# Side-chain replacements in a minibinder against a DUF3788 protein

The target is a bacterial DUF3788 domain-containing protein.

Target sequence: MNTPLPERIYREDPLPNMDEIREFIAQKEAVQAFDSLLDFLNENYNFEQEVSFGGKNYGVIIRYRKNGKTLVSILPEKGAFSVILIYGKKEVITFNAYRESFSSHFTTIFDQTPQLHDGKWMLIRVEDGSLLQELERMIMIKKAIKREKREATN

Starting minibinder sequence: PSEEFFKKRFEKSLKKLKKILKEEKGMSDEEIEEGTKGLIILAEDDIKRFAKNGLSVPFFDFKLFFLNQEIIDGDYDRLEEHVENALR

Predicted complex (target, then binder):
Amino acid sequence: MNTPLPERIYREDPLPNMDEIREFIAQKEAVQAFDSLLDFLNENYNFEQEVSFGGKNYGVIIRYRKNGKTLVSILPEKGAFSVILIYGKKEVITFNAYRESFSSHFTTIFDQTPQLHDGKWMLIRVEDGSLLQELERMIMIKKAIKREKREATN
Amino acid sequence: PSEEFFKKRFEKSLKKLKKILKEEKGMSDEEIEEGTKGLIILAEDDIKRFAKNGLSVPFFDFKLFFLNQEIIDGDYDRLEEHVENALR
């Protein structure tokens, strides 16, 4: 992608706390979407939230990790946040099986993300809540939640 | 950027990683060589793909950061998956 990099948090020491991250994002709709995503992750997964510095290009990174596995990485940005979601072979197959349930916005990201030997490293920028439902479904392709089974009994 | 450009960035990143593994994790030289072997194989393929396809420097840097953190955190299962895919 040749788009200029968004403005990110480049303070490494001390790392920002969540209030400082929200302050940096600043835009009300983006902060609300950010909080909603964190709530989704905390409520549906038992992964640990880790804040680290991702270097001069990516800045501060929030990762959700368990047993050495990363579910998602979140990059706070001015007016937004971005999510890095890595799809391996199994996730690519699953996404294509559910492709019709996704908007063209998400299928375009999937199709335009280069296929590396170790997978598709998707970058999804979020500025408000409009993308959250599909993003959550993208995350559930990577790791399912038990709530899906209960909702299928209708 | 060229293959040489990405190669230099990887070599700098690898040197920093090896220092961390030795000084902070207490790994022997033999353990470090074994623990980074898969990363080197994967990086050689990434260098070619990034240069050939014009992929971005920030993306390359992030991928190096991610893989380095996986090694530092001791997540060998995921690194083995990355290496296995790269060898295909």

All structures and effects described here come from comparing computed models, and none has been measured.

## R49→T

R49, on the binder's second helix, lies against target L116 and hydrogen-bonds to target H117. With threonine here, predicted affinity rises, and this mutant replaces the starting design as the reference for comparison. T49 only grazes L116 and makes no hydrogen bond in this model, so the contacts do not explain the gain.

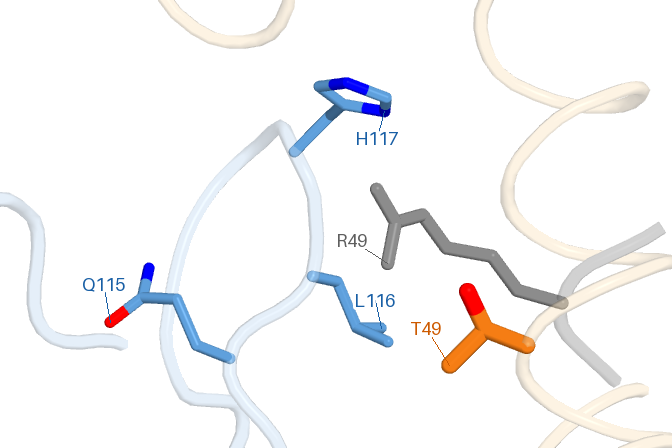
R49→T beside target Q115, L116 and H117, with the old side chain in gray, the new one in orange and target residues in blue. Throughout, dashed lines are the polar contacts of just the one model drawn; the discussion ignores those that don't recur across predictions.

## D45→L + R78→E

Binder D45, on helix 2, rests against target H117 and hydrogen-bonds to it, while R78, on helix 4, just brushes target G68. The double mutant ranks far higher and becomes the reference.

L45 stays against H117. E78 lies along target K69 and hydrogen-bonds to the backbone of T70, and binder E81 gains a salt bridge to K69. An acid probably suits this lysine's surroundings better than arginine does, although the two replacements' shares cannot be separated.

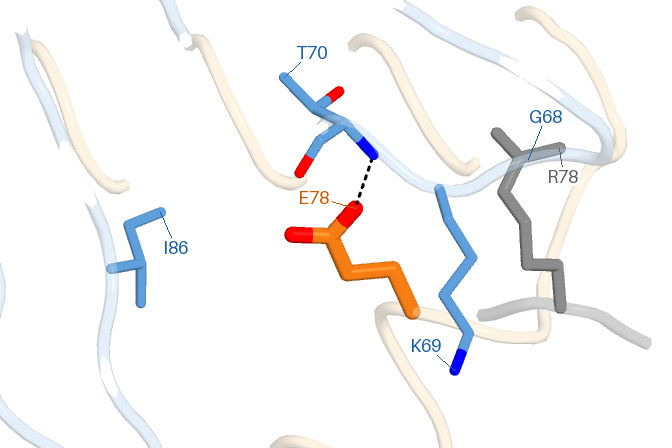
R78→E near target G68, K69, T70 and I86, with the old binder superimposed on the new pose.

## L55→M + E70→D

L55, in a binder loop, touches target P114. E70, on helix 3, forms salt bridges with target R63 and R65 and a hydrogen bond with T70. Together the replacements are predicted to be neutral, and neither is kept. M55 additionally reaches target L116, while D70 retains the salt bridges but drops the hydrogen bond. Both changes may be too conservative to matter, or they may cancel.

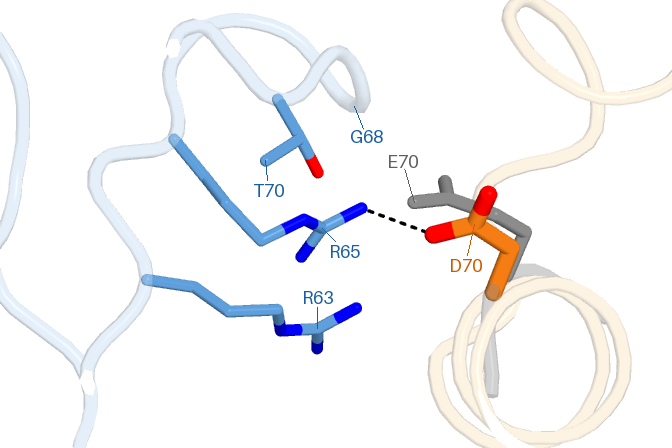
E70→D with target R63, R65, G68 and T70.

## A86→T

A86, on binder helix 4, sits against target H117 and D118. Predicted affinity falls sharply with threonine, so alanine stays. T86 keeps only the H117 contact, and binder Q69 parts from target R63. The likely trouble is a branched side chain where there is room for little more than a methyl group, perhaps compounded by threonine's poorer fit to a helix.

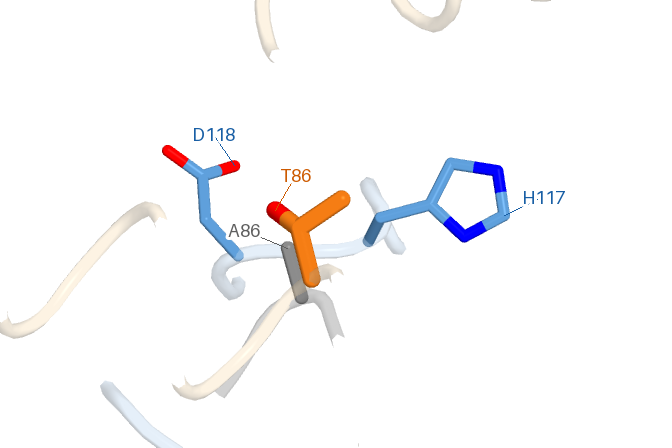
A86→T next to target H117 and D118.

## F59→W + D77→Y

Binder F59, on helix 3, lies against target L116 and W121, whereas D77, on helix 4, hardly reaches target N67 and K69. This mutant ranks lower and is set aside.

W59 keeps W121 but trades L116 for target Y58 and I84, and the salt bridge from binder D73 to target R65 disappears. Y77 remains peripheral. The larger ring at 59 may shift helix 3, though it is not tested alone.

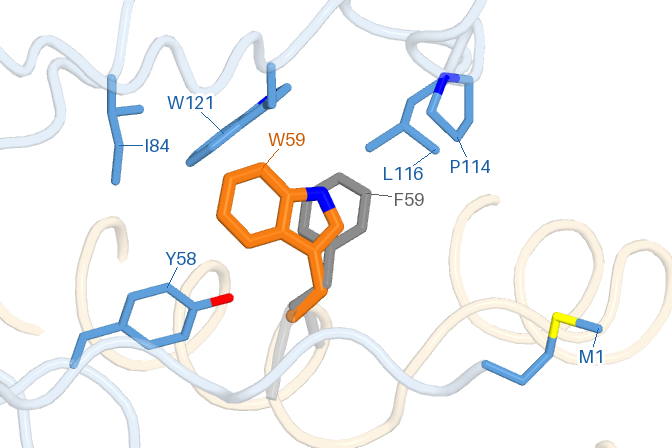
F59→W among target Y58, I84, P114, L116 and W121.

## F62→H + E78→D

F62, on binder helix 3, nestles among target Y58, I61, I84 and W121, and binder E78 engages K69 and the T70 backbone. The pair is predicted to be deleterious, leaving the reference unchanged. H62 loses I61, and D78 loses the backbone hydrogen bond. A polar ring on a hydrophobic patch and an acid with shorter reach could each contribute.

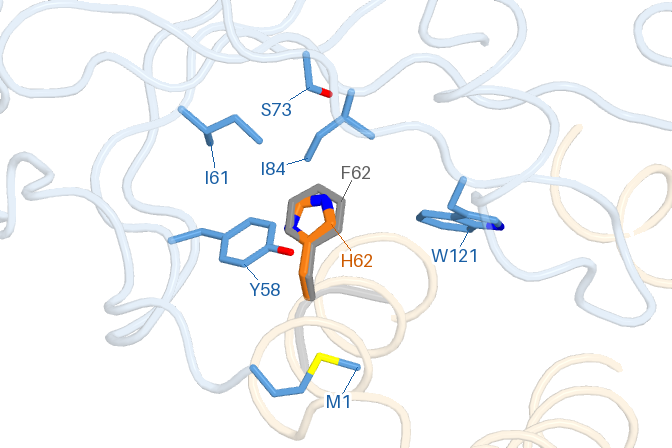
F62→H among target Y58, I61, I84 and W121.

## E70→M + D77→E

Binder E70 still pairs with target R63 and R65 and hydrogen-bonds to T70, while binder D77 skims N67 and K69. Predicted affinity rises greatly, and both replacements enter the reference.

M70 gives up those polar interactions and only grazes target W121, and E77 scarcely meets K69. The surrounding interface adjusts: binder L42, F59 and F65 gain contact with target D118, P114 and Y58, respectively, while some contacts with target F53, N57 and I61 lapse. Perhaps the glutamate at 70 costs more to strip of water than its salt bridges repay, or its removal lets the helix settle differently. Neither replacement is isolated, so the credit belongs to the pair.

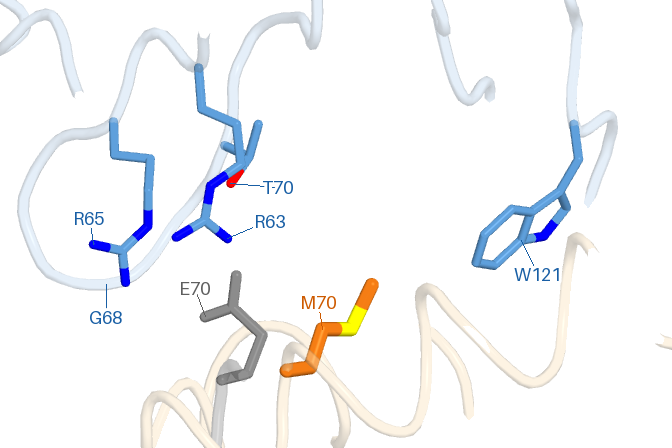
E70→M with target R63, R65, T70 and W121.

## L67→Y

L67, on binder helix 3, leans on target W121. The tyrosine mutant ranks far lower and is dropped. Y67 keeps W121 and adds a hydrogen bond to target D118, but the contacts just gained by binder L42, F59 and F65 vanish. The bulkier ring seems to push the binder back toward its earlier seating.

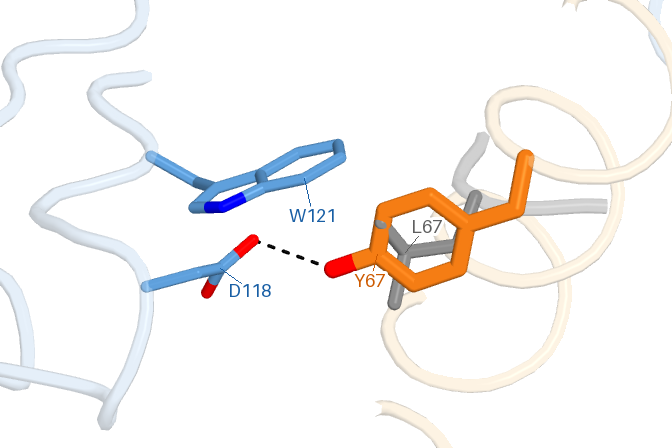
L67→Y beside target D118 and W121.

## R88→Q

R88, the binder's last residue, makes a backbone hydrogen bond to target K89. Glutamine leaves predicted affinity about where it is, so arginine is retained. Q88 makes the same bond, as expected of an interaction that does not rely on the side chain.

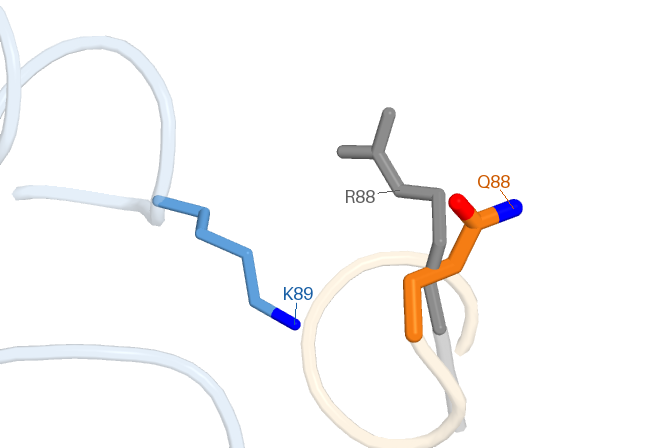
R88→Q next to target K89.

## N85→T

On binder helix 4, N85 touches target D118 and makes a backbone hydrogen bond to target K89. The replacement is predicted to be neutral and is not carried forward. T85 holds on to D118 but loses the bond, and a new contact between binder H82 and D118 may compensate.

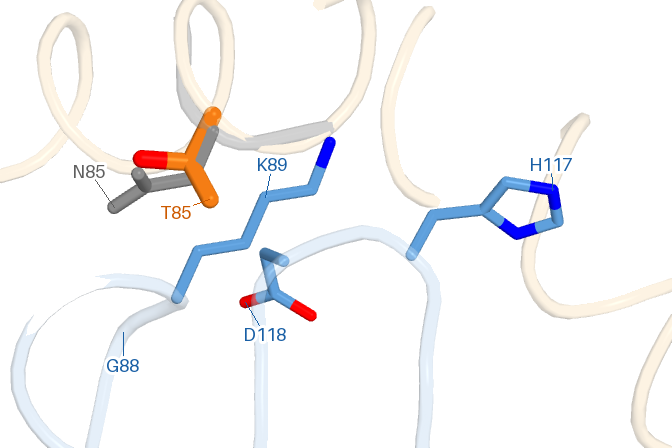
N85→T with target G88, K89, H117 and D118.

## F66→V

F66, on binder helix 3, spans target Y58, I61, I84 and W121. With valine, predicted affinity falls, and the reference keeps its phenylalanine. V66 reaches only W121. Binder F65 picks up I61, but this apparently cannot make up for the hydrophobic surface the ring had covered.

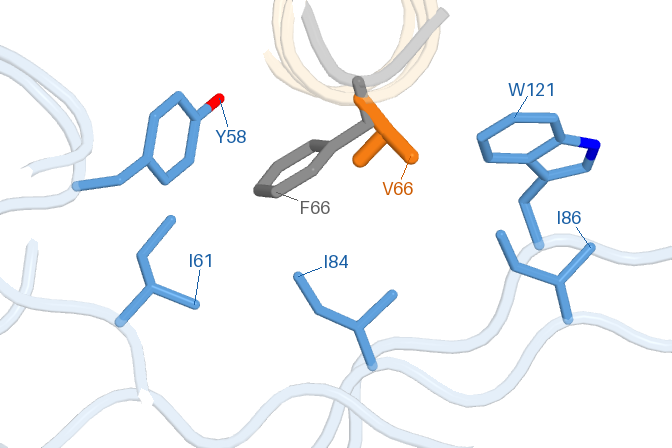
F66→V among target Y58, I61, I84, I86 and W121.

## H82→R + R88→Q

Binder H82, on helix 4, hydrogen-bonds to target D118 and touches W121, while R88 has its backbone bond to target K89. The mutant ranks about level with the reference, which stands.

R82 retains W121, reaches target I86, and forms both a salt bridge with D118 and a hydrogen bond to its backbone. Q88 keeps its bond and settles against K89. The richer contacts may be offset by binder E81 coming close to the like charge of target E91.

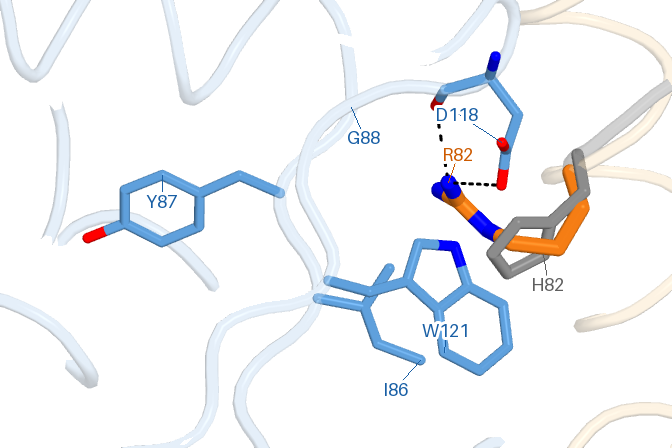
H82→R with target I86, Y87, G88, D118 and W121.

## L45→Q + K63→F

Binder L45 rests on target H117. K63, on binder helix 3, runs along target L116 and W121 and ends in a salt bridge with D118. This combination is predicted to be strongly deleterious and is discarded.

Q45 adds a backbone hydrogen bond with H117. F63 keeps the nonpolar contacts but cannot pair with D118, and binder F59 loses target P114 and L116. Lysine probably suits this spot by offering both a hydrocarbon stem and a charged tip, though Q45 may share the blame.

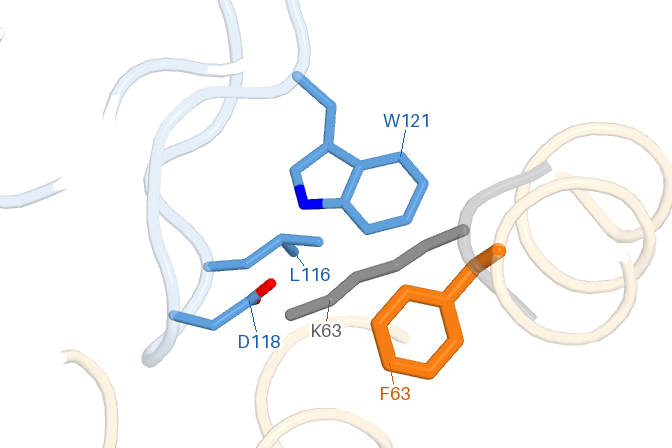
K63→F beside target L116, D118 and W121.

## D46→P + F50→Y

Both positions are on binder helix 2, where D46 sits near the like charge of target D118 and F50 contacts target L116. The mutant ranks far lower and is not kept. Its placement on the target is too uncertain for contacts to be read. Proline plausibly disrupts the helix, but a cost from the tyrosine hydroxyl cannot be excluded.

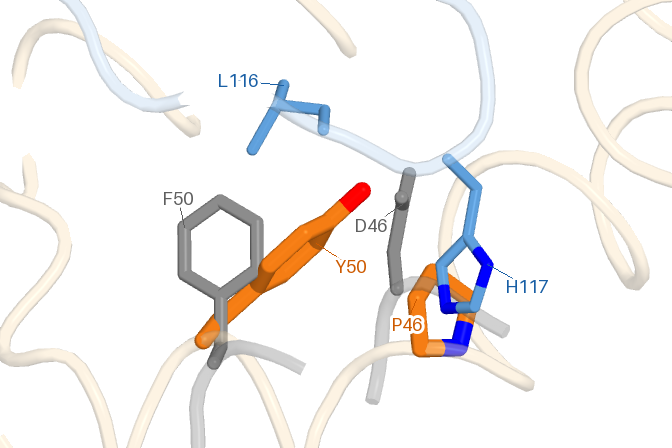
D46→P + F50→Y near target L116 and H117.

## L42→K

L42, also on binder helix 2, lies against target D118. Predicted affinity falls steeply with lysine, and leucine remains. One might expect a salt bridge to D118, but the model yields no reliable arrangement of the complex. Leucine may be needed to support the binder's own helical packing, though no contacts are available to show this.

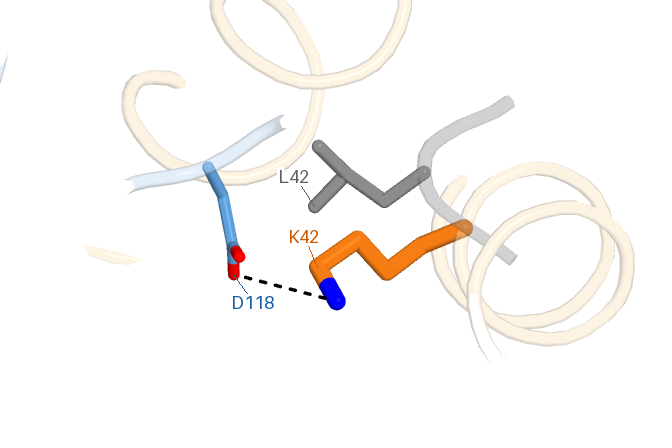
L42→K next to target D118.

## The resulting design and the target's preferences

The best design carries D45→L + R49→T + E70→M + D77→E + R78→E. It ranks far higher than the start, and its interface is predicted with confidence.

Final sequence: PSEEFFKKRFEKSLKKLKKILKEEKGMSDEEIEEGTKGLIILAELDIKTFAKNGLSVPFFDFKLFFLNQMIIDGDYEELEEHVENALR

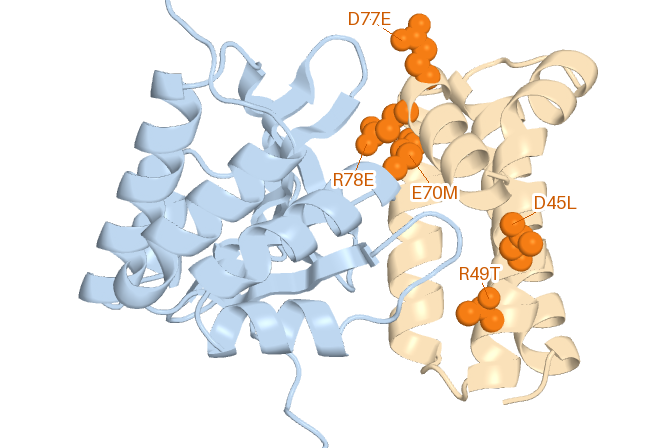
The final complex, with the target in pale blue, the binder in pale orange and side chains that differ from the start as orange spheres.

The predictions favor a closely fitted hydrophobic face on binder helix 3, with F59, F62, F66 and L67 gathered around target W121 and the phenylalanines extending to Y58, I61, I84 and L116. Size appears to matter in both directions: valine at 66 and tyrosine at 67 each rank lower, as do the pairs containing tryptophan at 59 or histidine at 62.

Along the target loop from P114 to D118, the models favor binder leucines at 42 and 45, threonine at 49, lysine at 63 and a small alanine at 86. Near target K69 they favor glutamates at binder 78 and 81, and at binder 70 methionine rather than an acid. The evidence for 45, 63, 70 and 78 comes from paired replacements, and that for 81 from contacts alone. Binder positions 82, 85 and 88 tolerate the alternatives tried.

The predictions argue against branching at 86, lysine at 42 and probably proline in helix 2. They also give little reason to add a hydrogen bond or salt bridge if it disturbs the nonpolar fit.